# Nanobody substitutions against UPF0235 protein DRP83_01880

The target is UPF0235 protein DRP83_01880 from a Planctomycetota bacterium.

Target sequence: MKDIDKLDIRDVPGGAVVAVKVTANSSRDKVLGVLGGALKIATATAPERGRANRAIAEILARSLGVSRRDVAVSAGLTSPHKEFTVSGISAGWLREKLEQV

Starting nanobody, numbered sequentially: QVQLQESGGGLVQAGGSLRLSCAASGTTFSIDTMGWYRQAPGKEREFVATIADDGRTNYADSVKGRFTISRDNAKNTVYLQMNSLKPEDTAVYYCAVLIPLLIVLYYWGQGTQVTVSS

Modelled complex:
Amino acid sequence: MKDIDKLDIRDVPGGAVVAVKVTANSSRDKVLGVLGGALKIATATAPERGRANRAIAEILARSLGVSRRDVAVSAGLTSPHKEFTVSGISAGWLREKLEQV
Amino acid sequence: QVQLQESGGGLVQAGGSLRLSCAASGTTFSIDTMGWYRQAPGKEREFVATIADDGRTNYADSVKGRFTISRDNAKNTVYLQMNSLKPEDTAVYYCAVLIPLLIVLYYWGQGTQVTVSS
């Protein structure tokens, strides 16, 4: 993935956090790339609170090869500018995995 | 409010061992992930090890085979057994706790100093 070194990923207690920018009501679910320090993700789900967050968590879990239970929104619950936490892994691991997407 | 109480840090000679402990209190929620991180002078805090509530573990490559993380779920306590210590292990070690609610909550401990002399 281009510009992965510019992606805002950091260690937090018990996991790693990635900045995400969400585009809802897209034609499909897809990781679009890195822009402005955030991972851009499109989802076909409506922008209603909760539904987009669950869809993004699922997209991330599949892309990273981790359990859905290990991915959750941790900031920006109702904003297109969000943070998602992946439990139990380091920021370095998360960056390596996202490079392969 | 989650409170983290760390203990077990100190000064040890290279090749020696220390055991760190961290008890979490002030919550009735299940703690999903507990872990240890460290920060050496002039460096960013770095991942050391984590343990999930089901016992799954992850370790930084630099500590694999030397450090062992474990937890006691009845006491909400996480441990780090540090063997074959090296001067480069010198750092402040931080306990970490993650609680999966509607939005993820996470907490750092205050840190405990580990100093490994050559």

All structures and binding outcomes here are computed, not measured.

## T50S, D54P, Y107F

From what the model says, T50S, D54P and Y107F together likely diminish binding greatly. In the starting design, our reference, T50 in CDR2 packs against target G88 and hydrogen-bonds to its backbone, D54 forms a salt bridge with target R69, and Y107 in CDR3 grazes target P13. The variant has no reliable pose. Losing the threonine methyl or the aspartate charge could each contribute.

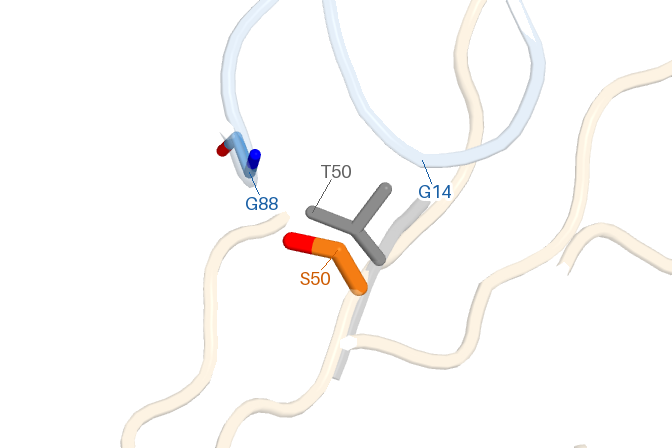
T50S near target G14 and G88, with the old side chain gray, the new one orange and target residues blue. Each close-up shows one of several predicted models, with close polar atoms joined by dashes; only those that persist from model to model count as bonds in the text.

## T50L, Y106I, Y107G

With the reference as the baseline, T50L, Y106I and Y107G sharply lower predicted affinity. Leucine lacks the hydroxyl that T50 offers target G88, and isoleucine replaces a CDR3 ring lying against target V12 and P13. The model cannot place this variant confidently, so the cause is unresolved.

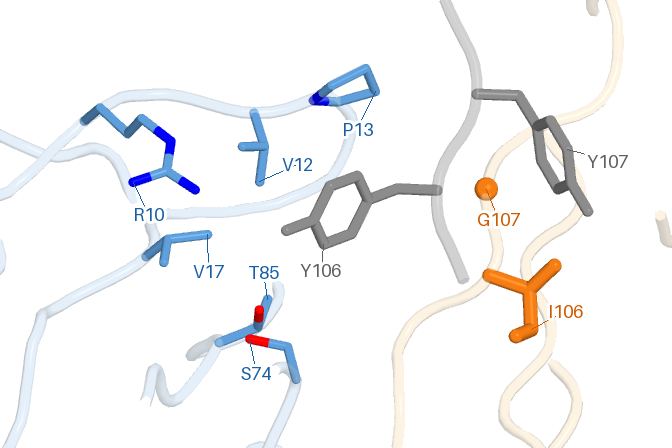
Y106I and Y107G near target V12 and P13.

## T33V, A52F, Y106G

For the T33V, A52F, Y106G variant, the predicted strength of binding grows substantially. In CDR1, V33 keeps threonine's contact with target G14 and adds target G88. A52 has no steady contact, whereas F52 lies against target D70, S87 and G88. G106 gives up most of the tyrosine's packing.

Glycines leave the target backbone exposed, so nonpolar side chains covering G14 and G88 plausibly help, although this variant cannot apportion the gain. It becomes the reference.

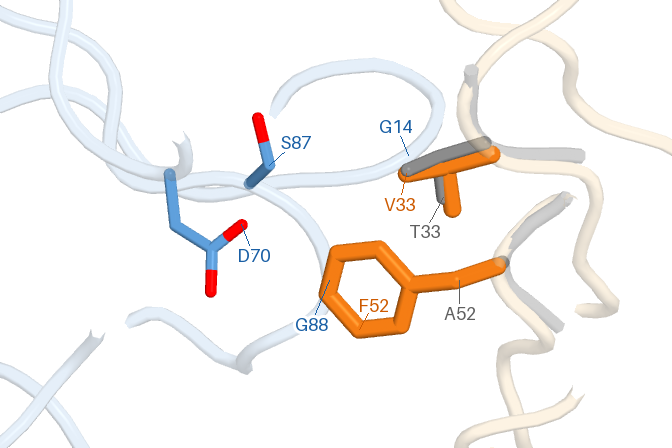
T33V and A52F beside target G14, D70, S87 and G88.

## T50K, A96S, I103R

Scoring of T50K, A96S and I103R places predicted binding far below the reference. No dependable pose emerges. Long cationic side chains replace T50 at target G88 and I103 at target S74, while A96, against target P13, gains a hydroxyl. Burying any of these polar groups could be costly.

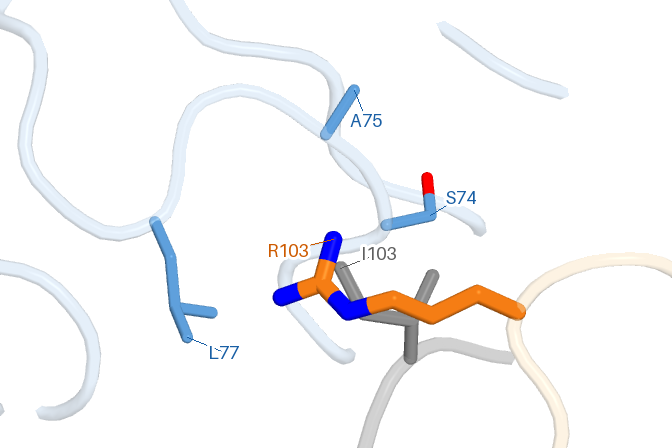
I103R near target S74, A75 and L77, with the variant laid onto the earlier design's pose.

## T50I, F52L, Y107F

The modelled outcome of T50I, F52L and Y107F is a strongly destabilized complex, with no trustworthy pose. Isoleucine keeps threonine's branching but cannot donate a side-chain hydrogen bond to target G88, and leucine lacks the flat face of F52. Every T50 replacement so far loses the pose, suggesting that both size and hydroxyl matter, though each comes with other substitutions.

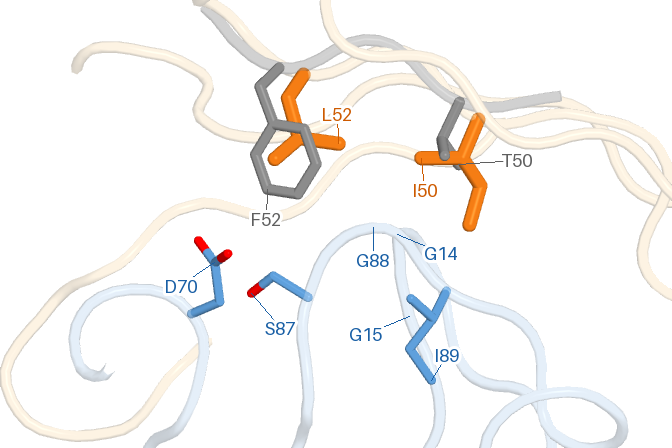
T50I and F52L near target D70, S87 and G88.

## V104W

Following V104W, predicted binding is essentially unaltered. V104 in CDR3 only skims target A72, V73, S74 and T85. Tryptophan packs against target D70, V71, A72, T85 and S87, and binder L98 gains contact with target S87. The added contact brings no clear benefit, so the reference keeps valine.

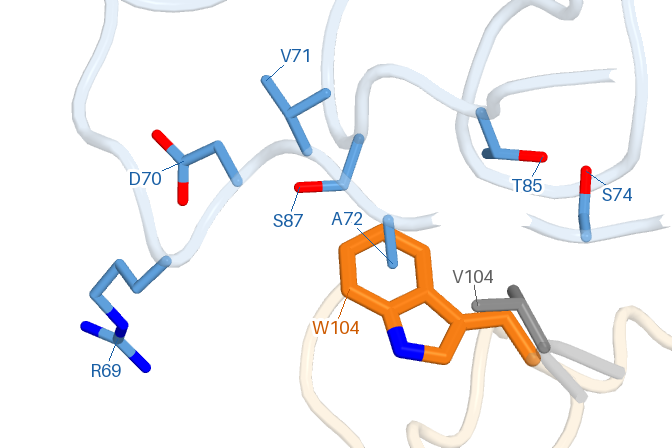
V104W beside target D70, V71, A72, T85 and S87.

## V33Y, F52R, L102S

From what the model says, V33Y, F52R and L102S likely weaken binding severely. Y33 hydrogen-bonds to target D70 and covers the patch F52 occupied, but leaves target G14. R52 forms a salt bridge with target D70 while pressing against the like-charged target R69. Position 102 in CDR3 stays marginal. Repulsion and lost nonpolar packing may outweigh the new polar bonds.

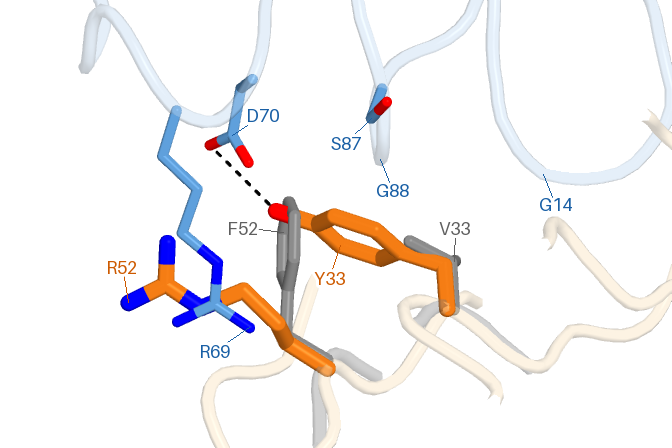
V33Y and F52R among target G14, R69, D70, S87 and G88.

## V33Q, N58Y, I103V

Against the reference, V33Q, N58Y and I103V lower predicted affinity considerably, and the pose is uncertain. Glutamine brings a longer, polar side chain to target G14 and G88. Tyrosine replaces the CDR2 asparagine that hydrogen-bonds to the target G88 backbone, and valine shortens the side chain at target S74. Any of these could be responsible.

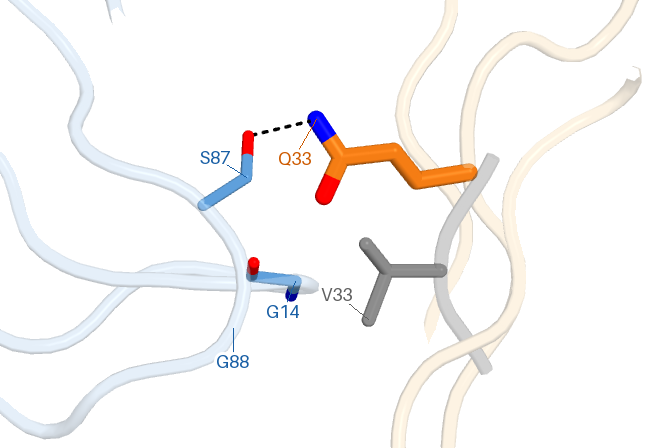
V33Q near target G14, S87 and G88.

## F52S

For the F52S variant, the predicted strength of binding shrinks dramatically. The ring's packing against target D70, S87 and G88 disappears, and serine makes no lasting contact. This lone substitution shows that F52 matters to the reference, probably because its broad face fills space that a small side chain leaves empty.

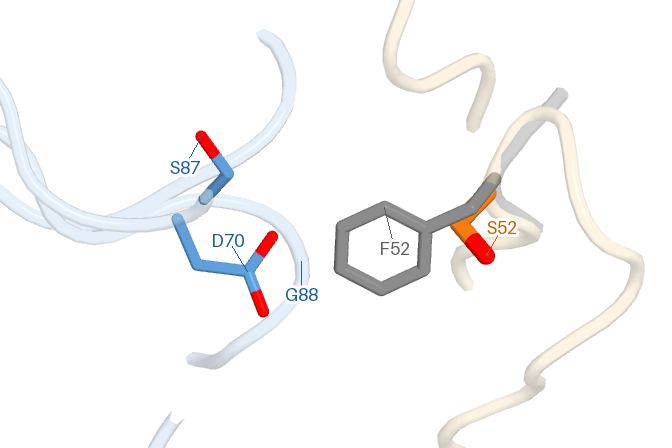
F52S near target D70, S87 and G88.

## A96Y, L98T, G106I

Scoring of A96Y, L98T and G106I puts expected binding far beneath the reference, without a credible pose. Positions 96 and 106 both gain bulk beside target P13, while L98, which rests on target G14, becomes shorter and more polar. Crowding or lost packing at this target loop is a possible cause.

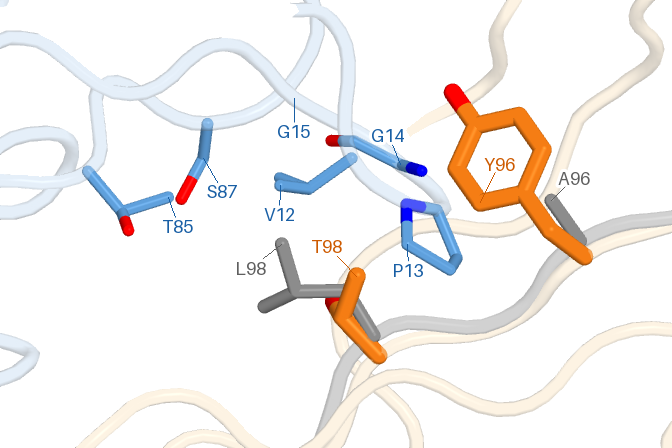
L98T and A96Y near target P13 and G14, with the variant laid onto the earlier design's pose.

## V97I, L98F, G106Y

The predicted outcome of V97I, L98F and G106Y is a less stable complex. Position 97 still only brushes target P13. F98 keeps target G14 and adds target T85 and S87, and the restored Y106 again packs against target V12 and P13. Contacts increase, so they do not explain the loss.

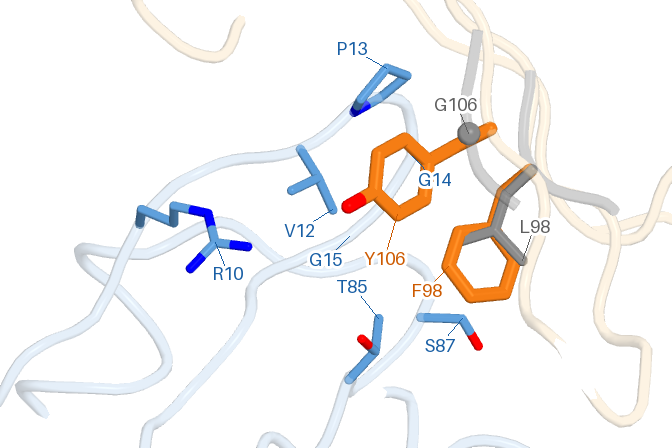
L98F and G106Y beside target V12, P13, G14, T85 and S87.

## D32N, R56M, L98F

Following D32N, R56M and L98F, modelled binding is greatly reduced and the pose is unreliable. D32 in CDR1 only grazes target S87 in the reference, but R56 in CDR2 forms a salt bridge with target D70 that methionine cannot make. The preceding variant holds a pose with F98, which hints that the charge changes contribute.

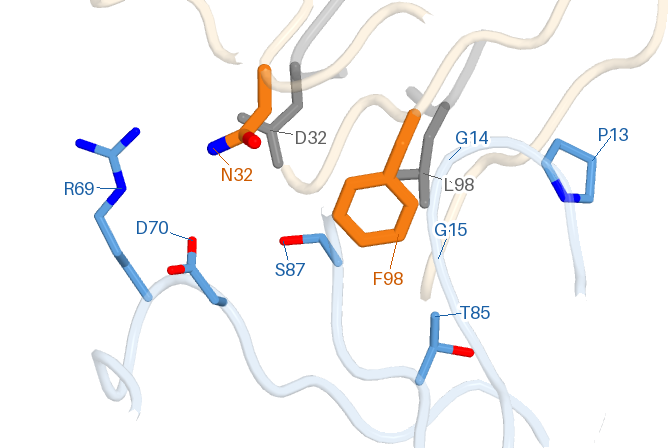
L98F and D32N near target G14, R69, D70 and S87.

## L98V, L102W, Y107W

From what the model says, L98V, L102W and Y107W likely cut binding steeply. V98 still rests on target G14, W102 loses leucine's faint contact with target V73, and W107 remains marginal at target P13. Binder Y37 gains packing against target G14. These small shifts do not account for so large a drop.

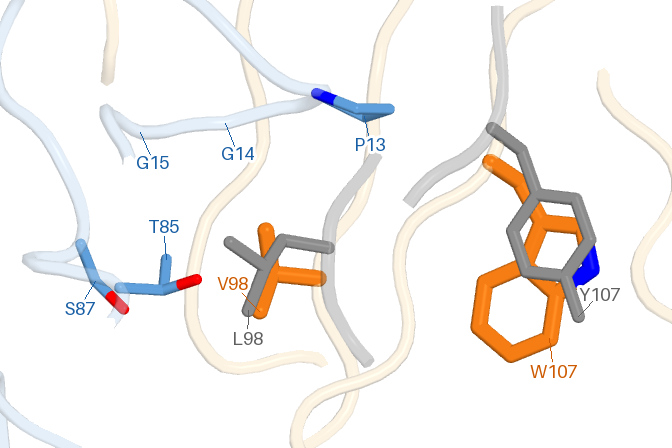
L98V and Y107W near target P13 and G14.

## L102E

Relative to the reference, L102E keeps predicted affinity near baseline. Glutamate, like leucine, only brushes target V73, so this position probably lies at the edge of the interface, where charge is tolerated. The reference keeps leucine.

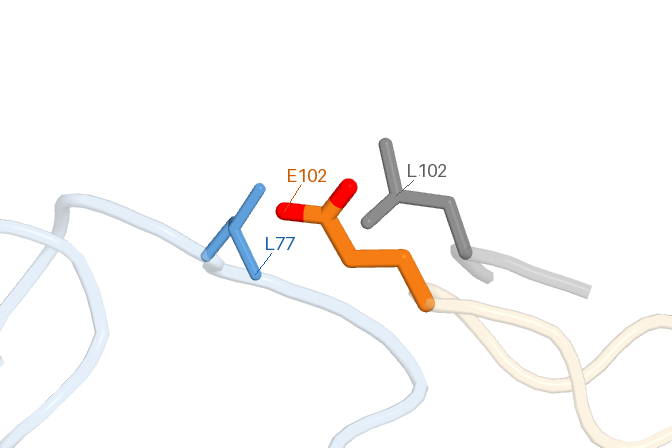
L102E near target L77.

## P100K

For the P100K variant, the predicted strength of binding grows. P100 in CDR3 has no steady contact, while lysine hydrogen-bonds to the backbone of target R69. Reaching the backbone may let it help despite the arginine's like charge, and removing proline could also relax the loop. This variant becomes the reference.

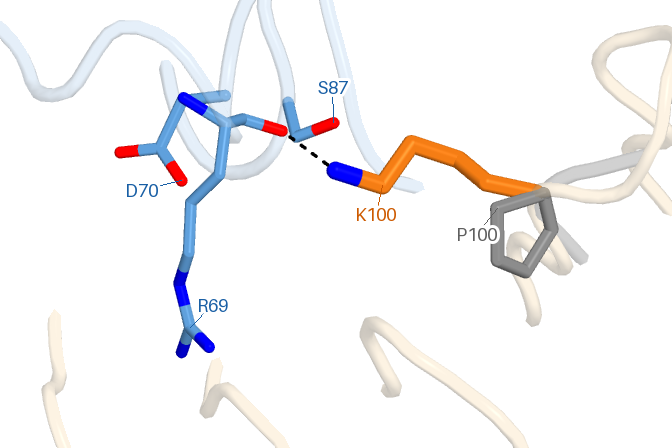
P100K beside target R69, D70 and S87.

## N58E, K100R, G106A

Scoring of N58E, K100R and G106A places predicted binding below the reference. E58 loses the hydrogen bond to target G88, whose backbone carbonyl would be a poor partner for a carboxylate. R100 keeps the bond to target R69 and adds packing there and at target A72, but approaches the positive target R68. A106 packs against target P13. The lost bond and the repulsion may outweigh the added packing.

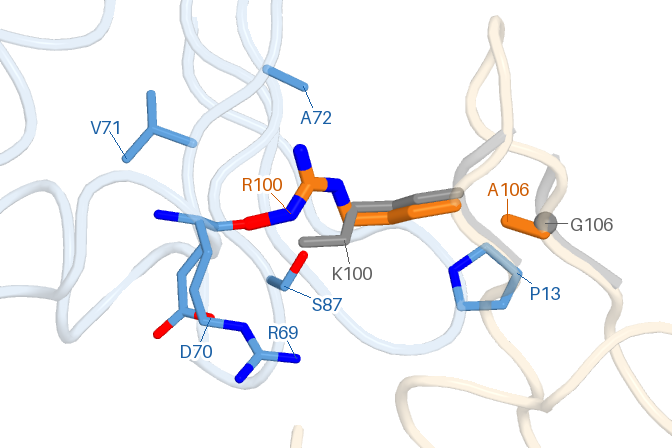
K100R and G106A near target P13, R69 and A72.

## What the predictions favor

The best design carries T33V, A52F, P100K and Y106G. It has a confidently modelled interface and is predicted to bind far better than the start.

Final sequence: QVQLQESGGGLVQAGGSLRLSCAASGTTFSIDVMGWYRQAPGKEREFVATIFDDGRTNYADSVKGRFTISRDNAKNTVYLQMNSLKPEDTAVYYCAVLIKLLIVLGYWGQGTQVTVSS

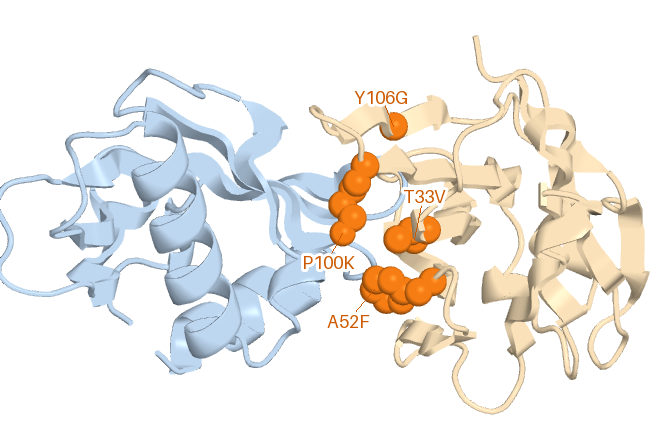
The final complex, with the target pale blue, the binder pale orange and side chains that differ from the start as orange spheres.

Around target S87 and G88, the predictions favor the aromatic binder F52, compact nonpolar V33, and backbone hydrogen bonds from T50 and N58. F52 is the only one of these tested alone.

At the target's V12 to G15 turn, framework Y37 supplies backbone hydrogen bonds, while A96, L98 and framework W108 supply packing. Framework F47 covers target S90. These framework residues are never varied, so only their contacts support them. Glycine at binder position 106 appears preferable, though the evidence comes from combined substitutions.

At the target's charged helix, the predictions favor binder D54 paired with target R69, R56 paired with target D70, and K100 reaching the target R69 backbone.

They disfavor shrinking F52 to serine and, less certainly, replacing T50, N58 or L98, removing the salt bridges, or placing arginine at binder position 52 or 100 near the target's arginines. Binder positions 102 and 104 tolerate glutamate and tryptophan respectively, but extra contact alone does not ensure stronger predicted binding.